The surface our antibody covers is a patch of short strands and their connecting loops, where charged, polar and hydrophobic side chains lie close together. It belongs to the large ribosomal subunit protein eL14 of Hyperthermus butylicus. Every structure and outcome here comes from computation, and none has been measured.

The target sequence is: MPAIEVGRLCVKTRGREAGRKCVIVEIIDDNFVLITGPKDVSGVKRRRANINHIEVLPEKINIQPGASDEEVKKALEEAGLLDFMRERVRIELKPGLL

We start from this antibody Fv: VH: QVQLQQSGPRLVRPSQTLSLTCAISGDSVSTSGLIWSWIRQSPSRGLEWLGRTFYDDRWKNDYAVSVKSRITVNPDTSRNQFTLQLNSVTPEDTALYYCARDDTENDDDYFDYWGQGTLVTVSS VL: QSALTQPASVSGSPGQSITISCTGTSSDVRYFDLISWYQQHPDKAPKVLLYDVDDRASGVSSRFSGSKSGNTASLTISGLQAEDQADYHCSSFISSSRIVFGGGTKLTVL

A model of the two together, with the target as the first chain:
């Protein structure tokens, strides 16, 4: 299983951005990470995300902790992942979820 | 509509415990994705975040380093409220105290609802 | 002491534009991407104006705009009105789950 770490690609599973892809740019604490799409790539704003509300993907890019949205976009472009990030994943709702 | 209503004593003696309550209407304190914080304001320090409580598979807390040794923030699901306890207060803890909410599920990295504020004076 | 520095006061006349700065005390870029701005009238709780540097909260006038450059975020208020007279606070998440606020700026509309 891919690790939750800086540069890991993931999918949001909750909220209005559910199904959109993002990149982990910082580990905030045991409960939260800082993510970005960036906004102009996948539509995911740079913000805190609950670790339990994201699902990690096998893909990882090489960035420094706290990397800016411009640096993340450049790393995604160099890895050939921009179009991949733009594709939204279908999220199936579970009984008892919001 | 969500409303946060604060209550608690307005005068506390030094070395005692400051206790405040924030009652929630229009939502549940245990709603996943919502985070419940205490923030205080004084002329010397401005706005200062103190700590939070939230439910995510279990109840979790985070506290500001400056008060971590003295603070407890607890939910009360039966009364739909959350509380602040700040132990061993000094006059430096005199401030206007607010409870506030943020919502991690709707891309809101800000405090969208605030209580009315409670001015607490720490004095003998 | 605050990790975010704001001017203590600014002033402007009705119809003018003014800018309030919020400068980080470190080179941590996280200050610039998670900055929020709050307006606070006397005896009222703060109310959010902007988040994520330049995104307006629901119902907030387009006269309020945000930007960043280097270690400084800015709130710009165009077309100043008397009701804009208030205190303005910036805030950010820095390291871990710690949330910090700037010292606040008193805006006077003359």
């Amino acid at each position: 299983m891919p690790a939750i770490e800086v540069g890991r690609l993931c999918v949001k599973t909750r909220g209005r951005e559910a199904g959109r892809k993002c990149v982990i740019v910082e580990i905030i604490d045991d409960n939260f990470v800082l993510i970005t799409g960036p906004k102009d790539v996948s539509g995911v704003k740079r913000r805190r995300a609950n670790i339990n509300h994201i699902e990690v993907l096998p893909e990882k890019i090489n960035i420094q902790p706290g990397a800016s949205d411009e640096e993340v976009k450049k790393a995604l472009e160099e890895a050939g992942l921009l179009d991949f990030m733009r594709e939204r994943v279908r999220i199936e709702l579970k009984p008892g979820l919001l | 509509q969500v409303q946060l209503q604060q209550s608690g004593p307005r005068l506390v003696r030094p070395s005692q415990t400051l206790s405040l309550t924030c009652a929630i209407s229009g939502d549940s304190v245990s709603t996943s994705g919502l985070i419940w914080s205490w923030i205080r304001q004084s002329p010397s320090r401005g706005l200062e975040w103190l700590g939070r409580t939230f439910y995510d598979d279990r109840w979790k807390n985070d506290y500001a380093v400056s008060v971590k040794s003295r603070i407890t923030v607890n939910p009360d699901t039966s009364r739909n409220q959350f509380t602040l306890q700040l132990n061993s207060v000094t006059p430096e803890d005199t401030a206007l105290y607010y409870c506030a909410r943020d919502d991690t599920e709707n891309d809101d990295d800000y405090f969208d609802y605030w209580g009315q504020g409670t001015l607490v004076t720490v004095s003998s | 002491q605050s990790a975010l520095t704001q001017p203590a006061s600014v002033s402007g006349s009705p119809g003018q534009s003014i800018t309030i700065s919020c400068t980080g005390t470190s080179s941590d870029v996280r200050y610039f991407d998670l900055i929020s701005w709050y307006q606070q009238h006397p005896d009222k709780a703060p109310k959010v104006l902007l988040y994520d540097v330049d995104d307006r909260a629901s119902g907030v006038s387009s006269r309020f705009s945000g930007s960043k450059s280097g270690n400084t975020a800015s709130l710009t208020i165009s077309g100043l009105q008397a009701e804009d007279q208030a205190d303005y606070h910036c805030s950010s998440f820095i390291s871990s789950s710690r949330i910090v606020f700037g010292g606040g700026t008193k805006l006077t509309v003359l």

Numbering runs sequentially along each chain. Antibody residues are labelled heavy or light, and all others belong to the target. Each design is made from the best so far, the incumbent, and compared with it.

We begin with heavy G33D + E105Y, and predicted binding is greatly improved. The starting antibody has no reliable placement on the target, but this one settles. In CDR-H1, heavy Asp33 forms a salt bridge with target Arg14 and a hydrogen bond to His53. In CDR-H3, heavy Tyr105 lies against Gly15, whose lack of a side chain leaves room for a ring. Either mutation could be responsible, and both carry forward.

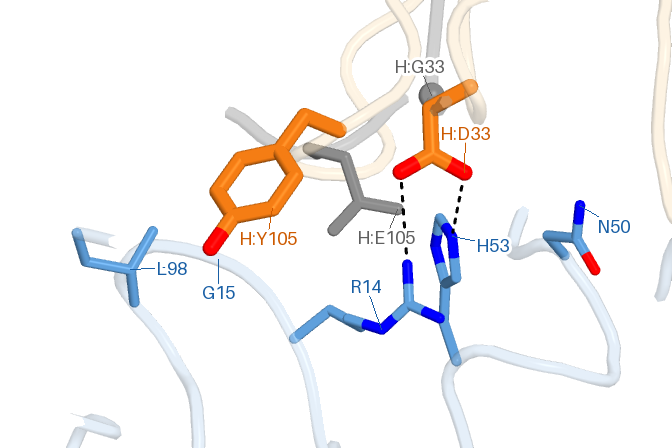
Heavy G33D + E105Y beside Arg14, Gly15 and His53, with old side chains gray, new ones orange and target residues blue. These views use one predicted model apiece and draw its polar contacts as dashes; the text goes by what most predictions agree on, which may be fewer bonds.

Next, heavy D56N + D107S + D109F with light I94S is predicted to be neutral. Heavy Ser107 trades the aspartate's salt bridge to Lys12 for a hydrogen bond and lets go of His53. Heavy Phe109 stays against Arg48 without the former charge pairing, and light Ser94 loses Ile28 and Leu34. New contacts, including heavy Asn56 with Asn31 and heavy Thr104 with Phe32, may compensate. The incumbent stays.

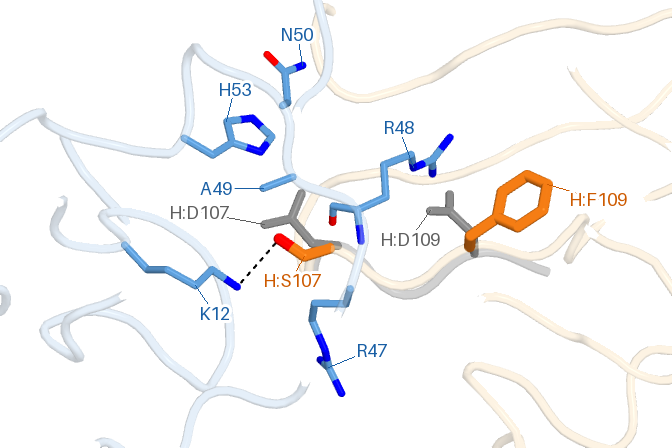
Heavy D107S + D109F among target Lys12, Arg47, Arg48 and His53.

Heavy V29I + D57S + D107S with light I94S comes out far behind in the prediction. The antibody shifts, and heavy Ser107 only grazes Arg16, where the aspartate engaged Lys12, Arg47 and His53. Light Arg30 also loses its salt bridge to Glu26. Heavy positions 29 and 57 make little contact before or after, so the trouble may lie in how the combination seats the loops.

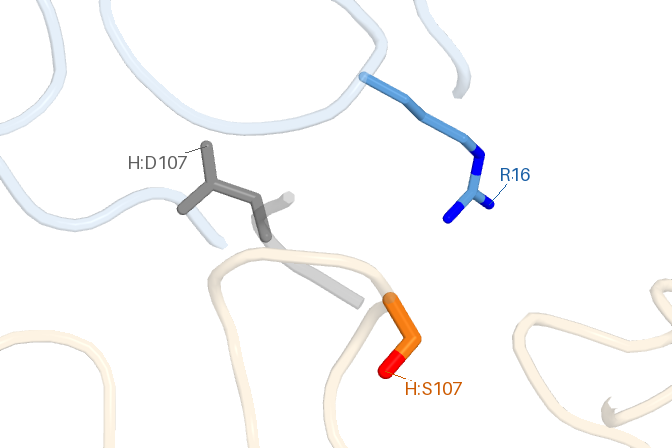
Heavy D107S near target Arg16, with the old binder laid onto the new pose.

With light D52Y + F93S, predicted affinity decreases sharply, and no dependable pose remains. In the incumbent, light Asp52 of CDR-L2 pairs with Arg47 and contacts Lys45, while light Phe93 of CDR-L3 rests on Arg48. Removing both an acid and a ring probably undermines the hold on this basic stretch, though we cannot separate their effects.

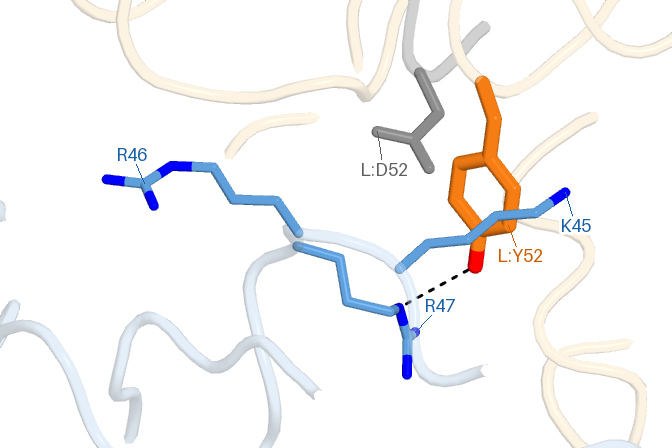
Light D52Y with target Lys45, Arg46 and Arg47.

Heavy D56N with light I99E is predicted to be strongly deleterious. In CDR-H2, heavy Asn56 keeps a hydrogen bond to Asn52 and exchanges Asn50 for Asn31, while light position 99 has no lasting partner either way. That hardly explains the drop. A likelier cause lies in CDR-H3, where heavy Tyr105 leaves Gly15 and heavy Asn106 leaves Arg16.

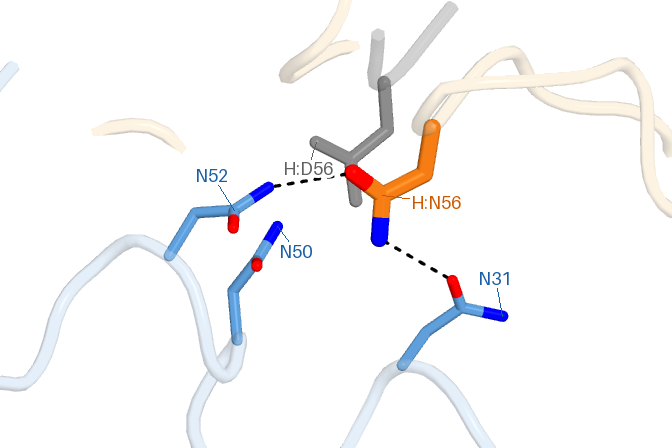
Heavy D56N facing target Asn31, Asn50 and Asn52.

Now take heavy D107S + D109F with light D28V + I99E, which comes out ahead in the prediction. Heavy Phe109 gives up the aspartate's salt bridge to Arg48 but lies against both Arg48 and Phe32, and light Glu99 in CDR-L3 now supplies a salt bridge to that arginine. Heavy Ser107 hydrogen-bonds to Lys12, light Val28 stays clear of the target, and light Tyr31 picks up Glu26. The ring and the acid have each appeared without a gain, so they may work as a pair, one covering Arg48 and the other meeting its charge. All four mutations enter the incumbent.

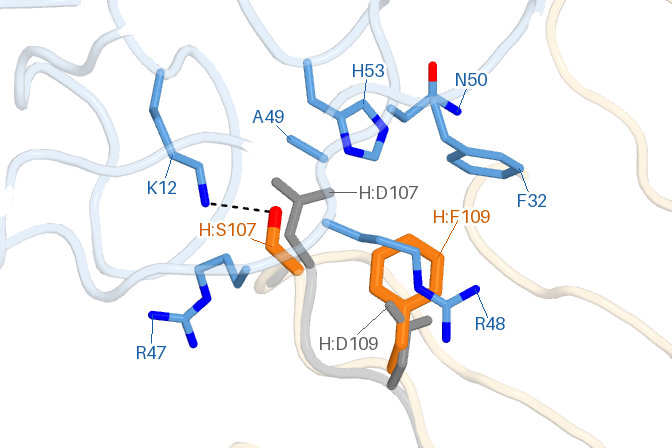
Heavy D107S + D109F with target Lys12, Phe32, Arg47 and Arg48.

For heavy Y105W + F109D with light L34V, predicted binding is much reduced. Heavy Trp105 keeps Arg14 and Gly15 and also reaches Lys94 and Leu97. However, heavy Asp109 abandons Phe32 as it regains the Arg48 salt bridge, and the shorter light Val34 only brushes Arg47, which also loses its pairing with heavy Asp108. The losses at the centre seem to outweigh the extra reach.

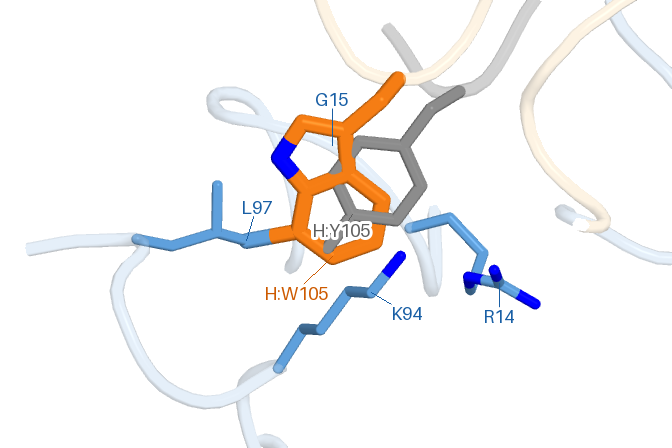
Heavy Y105W alongside target Arg14, Gly15, Lys94 and Leu97.

Heavy Y105F + N106D with light Y31L + E99I leaves predicted binding essentially unchanged. In a shifted pose, heavy Phe105 adds Leu97 and Leu98, and heavy Asp106 gains a salt bridge to Arg16. Meanwhile light Leu31 loses Glu26 and Leu34, and light Ile99 cannot pair with Arg48. It looks like an even trade, and we keep the incumbent.

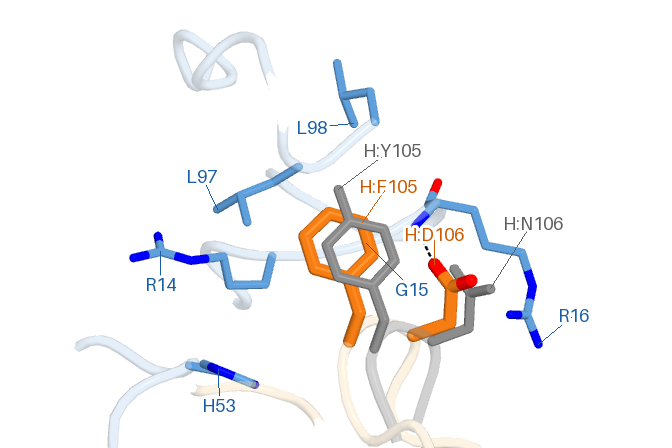
Heavy Y105F + N106D near target Arg14, Gly15, Arg16, Leu97 and Leu98.

Light Y51K + D55S + F93E falls far behind in the prediction. Light Glu93 adds a salt bridge to Arg48 and still touches Ile28, but light Ser55 gives up the one to Lys45. Light Lys51 brings positive charge toward a basic surface without finding a partner, and light Asp33 ends up near the like-charged Asp69. Another acid at Arg48 apparently cannot pay for all that.

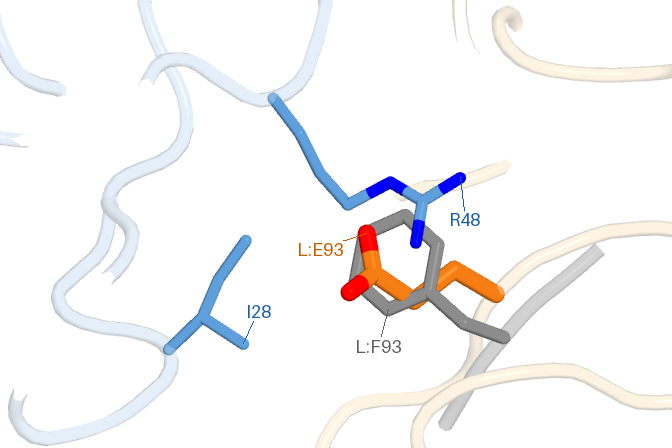
Light F93E beside target Ile28 and Arg48.

Heavy D57S + Y105F + S107D with light E99I is predicted to be neutral, so it is set aside. The pose moves, with heavy Phe105 holding on to Arg14 and heavy Ser57 giving up only a glancing contact. Heavy Asp107 leaves Lys12 but hydrogen-bonds to His53 and the Asn50 backbone, perhaps offsetting the lost pairing of light Glu99 with Arg48.

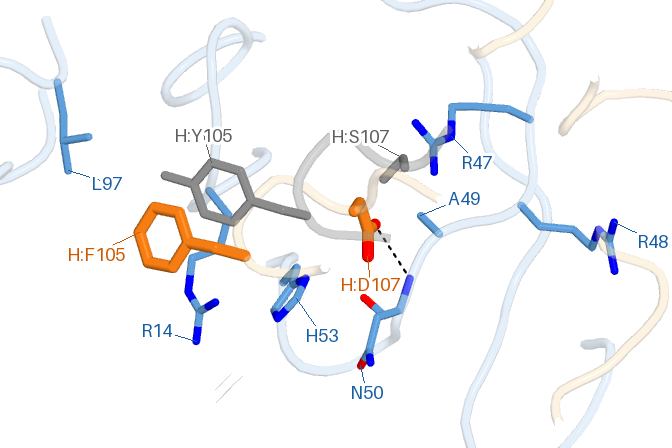
Heavy Y105F + S107D with target Arg14, Arg47, Asn50 and His53.

When we try heavy Y105G + S107D with light F93Y + E99I, predicted affinity decreases. The pose moves again. Heavy Asp107 pairs with Lys12 and Arg47, light Tyr93 meets Phe32 instead of Ile28, and light Ile99 drops Arg48. Heavy Gly105 makes backbone hydrogen bonds but has no side chain to cover Arg14 and Gly15. Since heavy S107D and light E99I were just tolerated together, suspicion falls on the glycine or the new tyrosine.

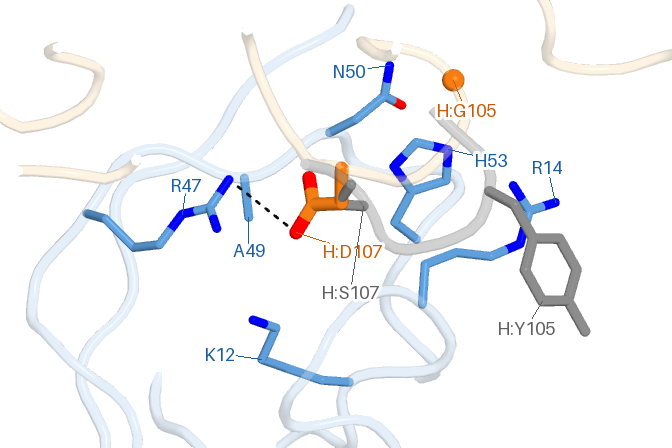
Heavy Y105G + S107D near target Lys12, Arg14, Arg47 and His53, with the old binder superimposed on the new pose.

Heavy V29I + D56N with light I94S is predicted to be beneficial. Heavy Asn56 retains the hydrogen bonds to Asn50 and Asn52 and adds Asn31, as suits an amide that can both donate and accept. Heavy Asp57 now bonds to Asn52, and light Arg98 pairs with Asp29. The other mutated positions have no lasting contact before or after. The amide is a plausible contributor, though its earlier showings suggest that it depends on its surroundings. We carry all three mutations forward.

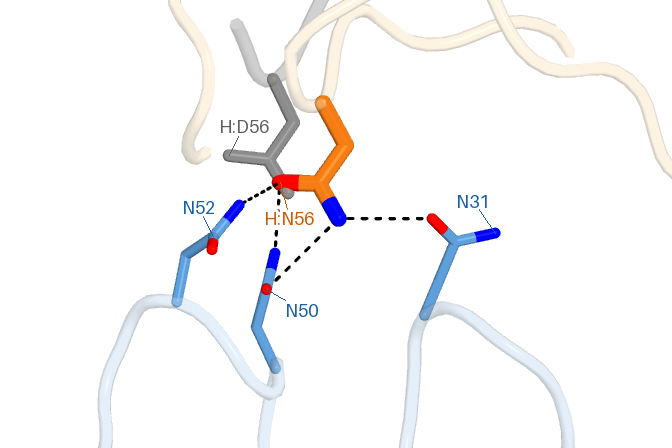
Heavy D56N among target Asn31, Asn50 and Asn52.

With heavy R52Y + R58N + Y105D and light Y31S, predicted binding is greatly reduced. The antibody shifts, heavy Asp105 goes to His53 instead of covering Arg14 and Gly15, and light Ser31 leaves Glu26 and Leu34 for Arg46. Heavy Asp33 loses its bonds too. The mutated CDR-H2 positions had little contact to lose, so the missing tyrosine rings are the likelier cause.

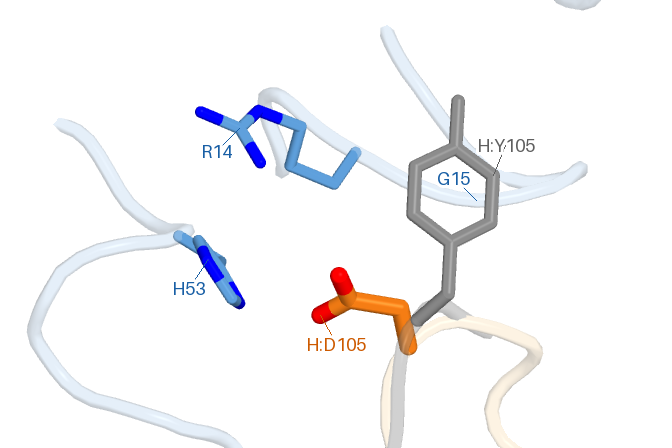
Heavy Y105D with target Arg14, Gly15 and His53.

Heavy Y105F + S107D with light V28E comes out level in the prediction, and the incumbent stands. Heavy Phe105 covers the same residues as the tyrosine, suggesting that the hydroxyl is dispensable. Heavy Asp107 gains a Lys12 salt bridge and a bond to His53, perhaps balanced by losses elsewhere, such as heavy Ile35 leaving Phe32. Light position 28 remains out of contact.

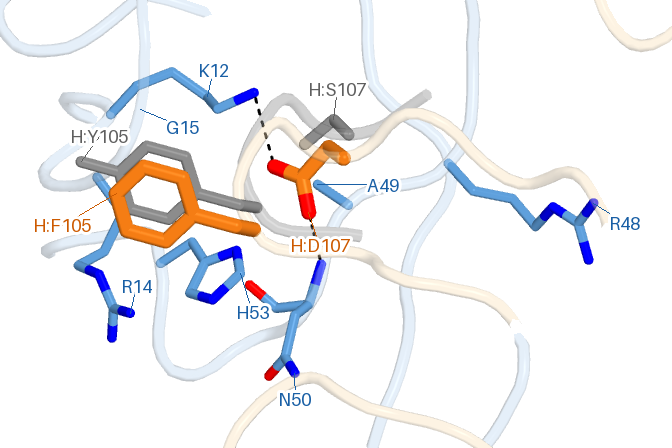
Heavy Y105F + S107D beside target Lys12, Arg14, Gly15 and His53.

For heavy D102I with light F32L + S95P, predicted affinity increases slightly. None of these positions touches the target consistently, before or after, and heavy Asp33 even loses its salt bridge to Arg14. The contacts do not explain this small gain, but the design becomes the incumbent.

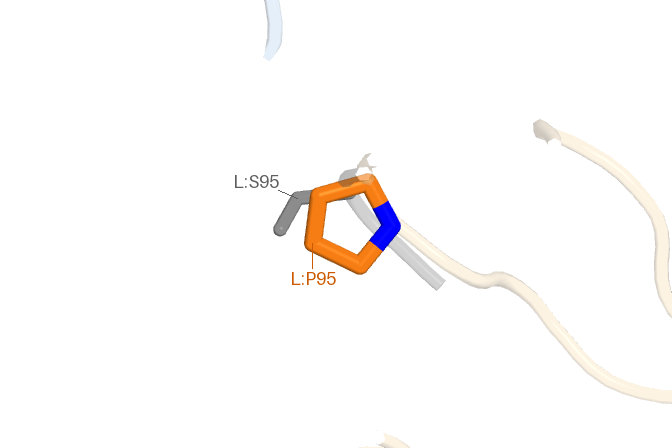
Light S95P, with no target residue near enough to draw.

Heavy F54T + N106Y with light D55E is predicted to be deleterious. Heavy Thr54 only skims Asn31 and Phe32, where the phenylalanine sat snugly. Heavy Tyr106 spreads over Gly15, Arg16 and Leu98 but sacrifices hydrogen bonds to Arg47 and the Arg16 backbone. Light Glu55 preserves the Lys45 salt bridge, which points toward the heavy mutations as the cause.

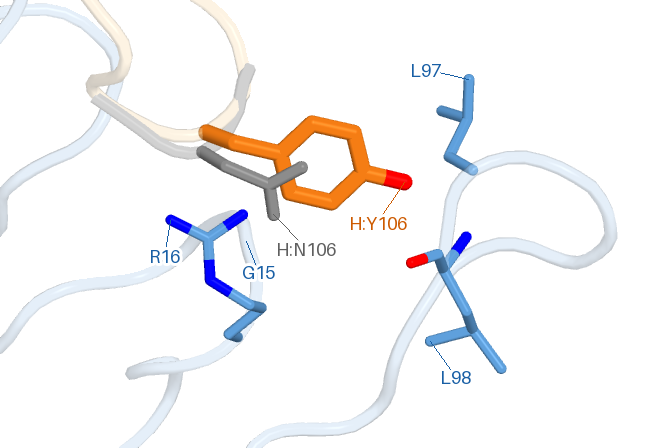
Heavy N106Y near target Gly15, Arg16, Leu97 and Leu98.

With heavy Y105L + S107Q, predicted binding is about unchanged, and neither mutation is kept. Heavy Leu105 still covers Arg14 and Gly15, so nonpolar bulk may be enough there. Heavy Gln107 keeps the Lys12 hydrogen bond and reaches His53, while losing the serine's backbone-mediated bonds with Arg47 and Arg48.

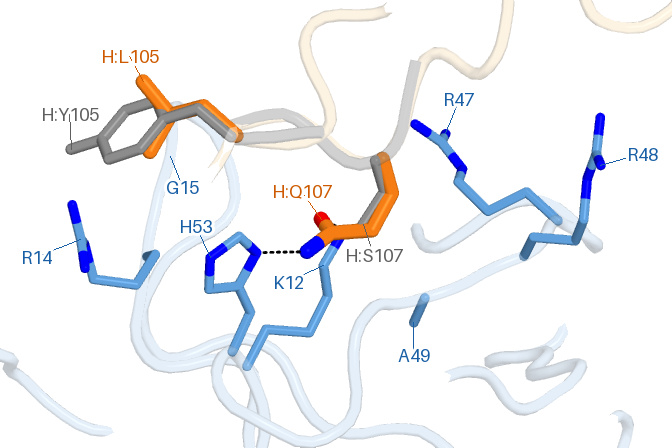
Heavy Y105L + S107Q with target Lys12, Arg14, Gly15, Arg47 and His53.

The best design overall therefore carries heavy V29I + G33D + D56N + D102I + E105Y + D107S + D109F and light D28V + F32L + I94S + S95P + I99E. It comes out far ahead of the start in the prediction, with a confidently modelled interface.

Its sequence is: VH: QVQLQQSGPRLVRPSQTLSLTCAISGDSISTSDLIWSWIRQSPSRGLEWLGRTFYNDRWKNDYAVSVKSRITVNPDTSRNQFTLQLNSVTPEDTALYYCARIDTYNSDFYFDYWGQGTLVTVSS VL: QSALTQPASVSGSPGQSITISCTGTSSVVRYLDLISWYQQHPDKAPKVLLYDVDDRASGVSSRFSGSKSGNTASLTISGLQAEDQADYHCSSFSPSSREVFGGGTKLTVL

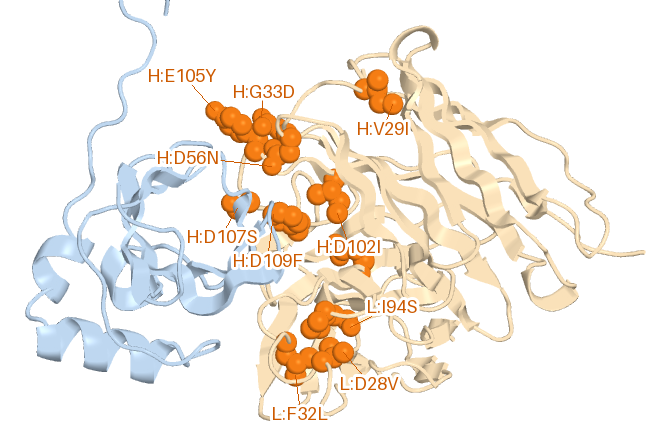
The whole final complex, with the target pale blue, the binder pale orange and side chains that differ from the start as orange spheres.

So what does this target want? The predictions favor acids facing its basic residues: light Asp54 and Asp55 at Lys45, light Asp52 at Arg47, heavy Asp108 at Arg16 and Arg47, and light Glu99 at Arg48. Alongside them they favor hydrophobic cover around Phe32 and Arg48, from heavy Ile35, Phe54 and Phe109 and light Leu34 and Phe93.

Over Arg14 and Gly15, they favor a bulky, largely nonpolar residue at heavy 105, where designs with tyrosine, phenylalanine or leucine fare alike. Heavy 107 accepts several hydrogen-bonding side chains, namely serine, aspartate and glutamine. Polar partners complete the site, with heavy Asp33 at His53, heavy Asn56 at the asparagine cluster, heavy Asn106 at the Arg16 backbone and light Tyr31 at Glu26.

The predictions argue against stripping acids from CDR-L2, shrinking the central hydrophobic side chains, or putting glycine or aspartate at heavy 105. Because the mutations always came in groups, each of these preferences is an inference. Above all, the predictions favor combinations that supply charge pairing and close packing together while leaving the neighbouring loops seated.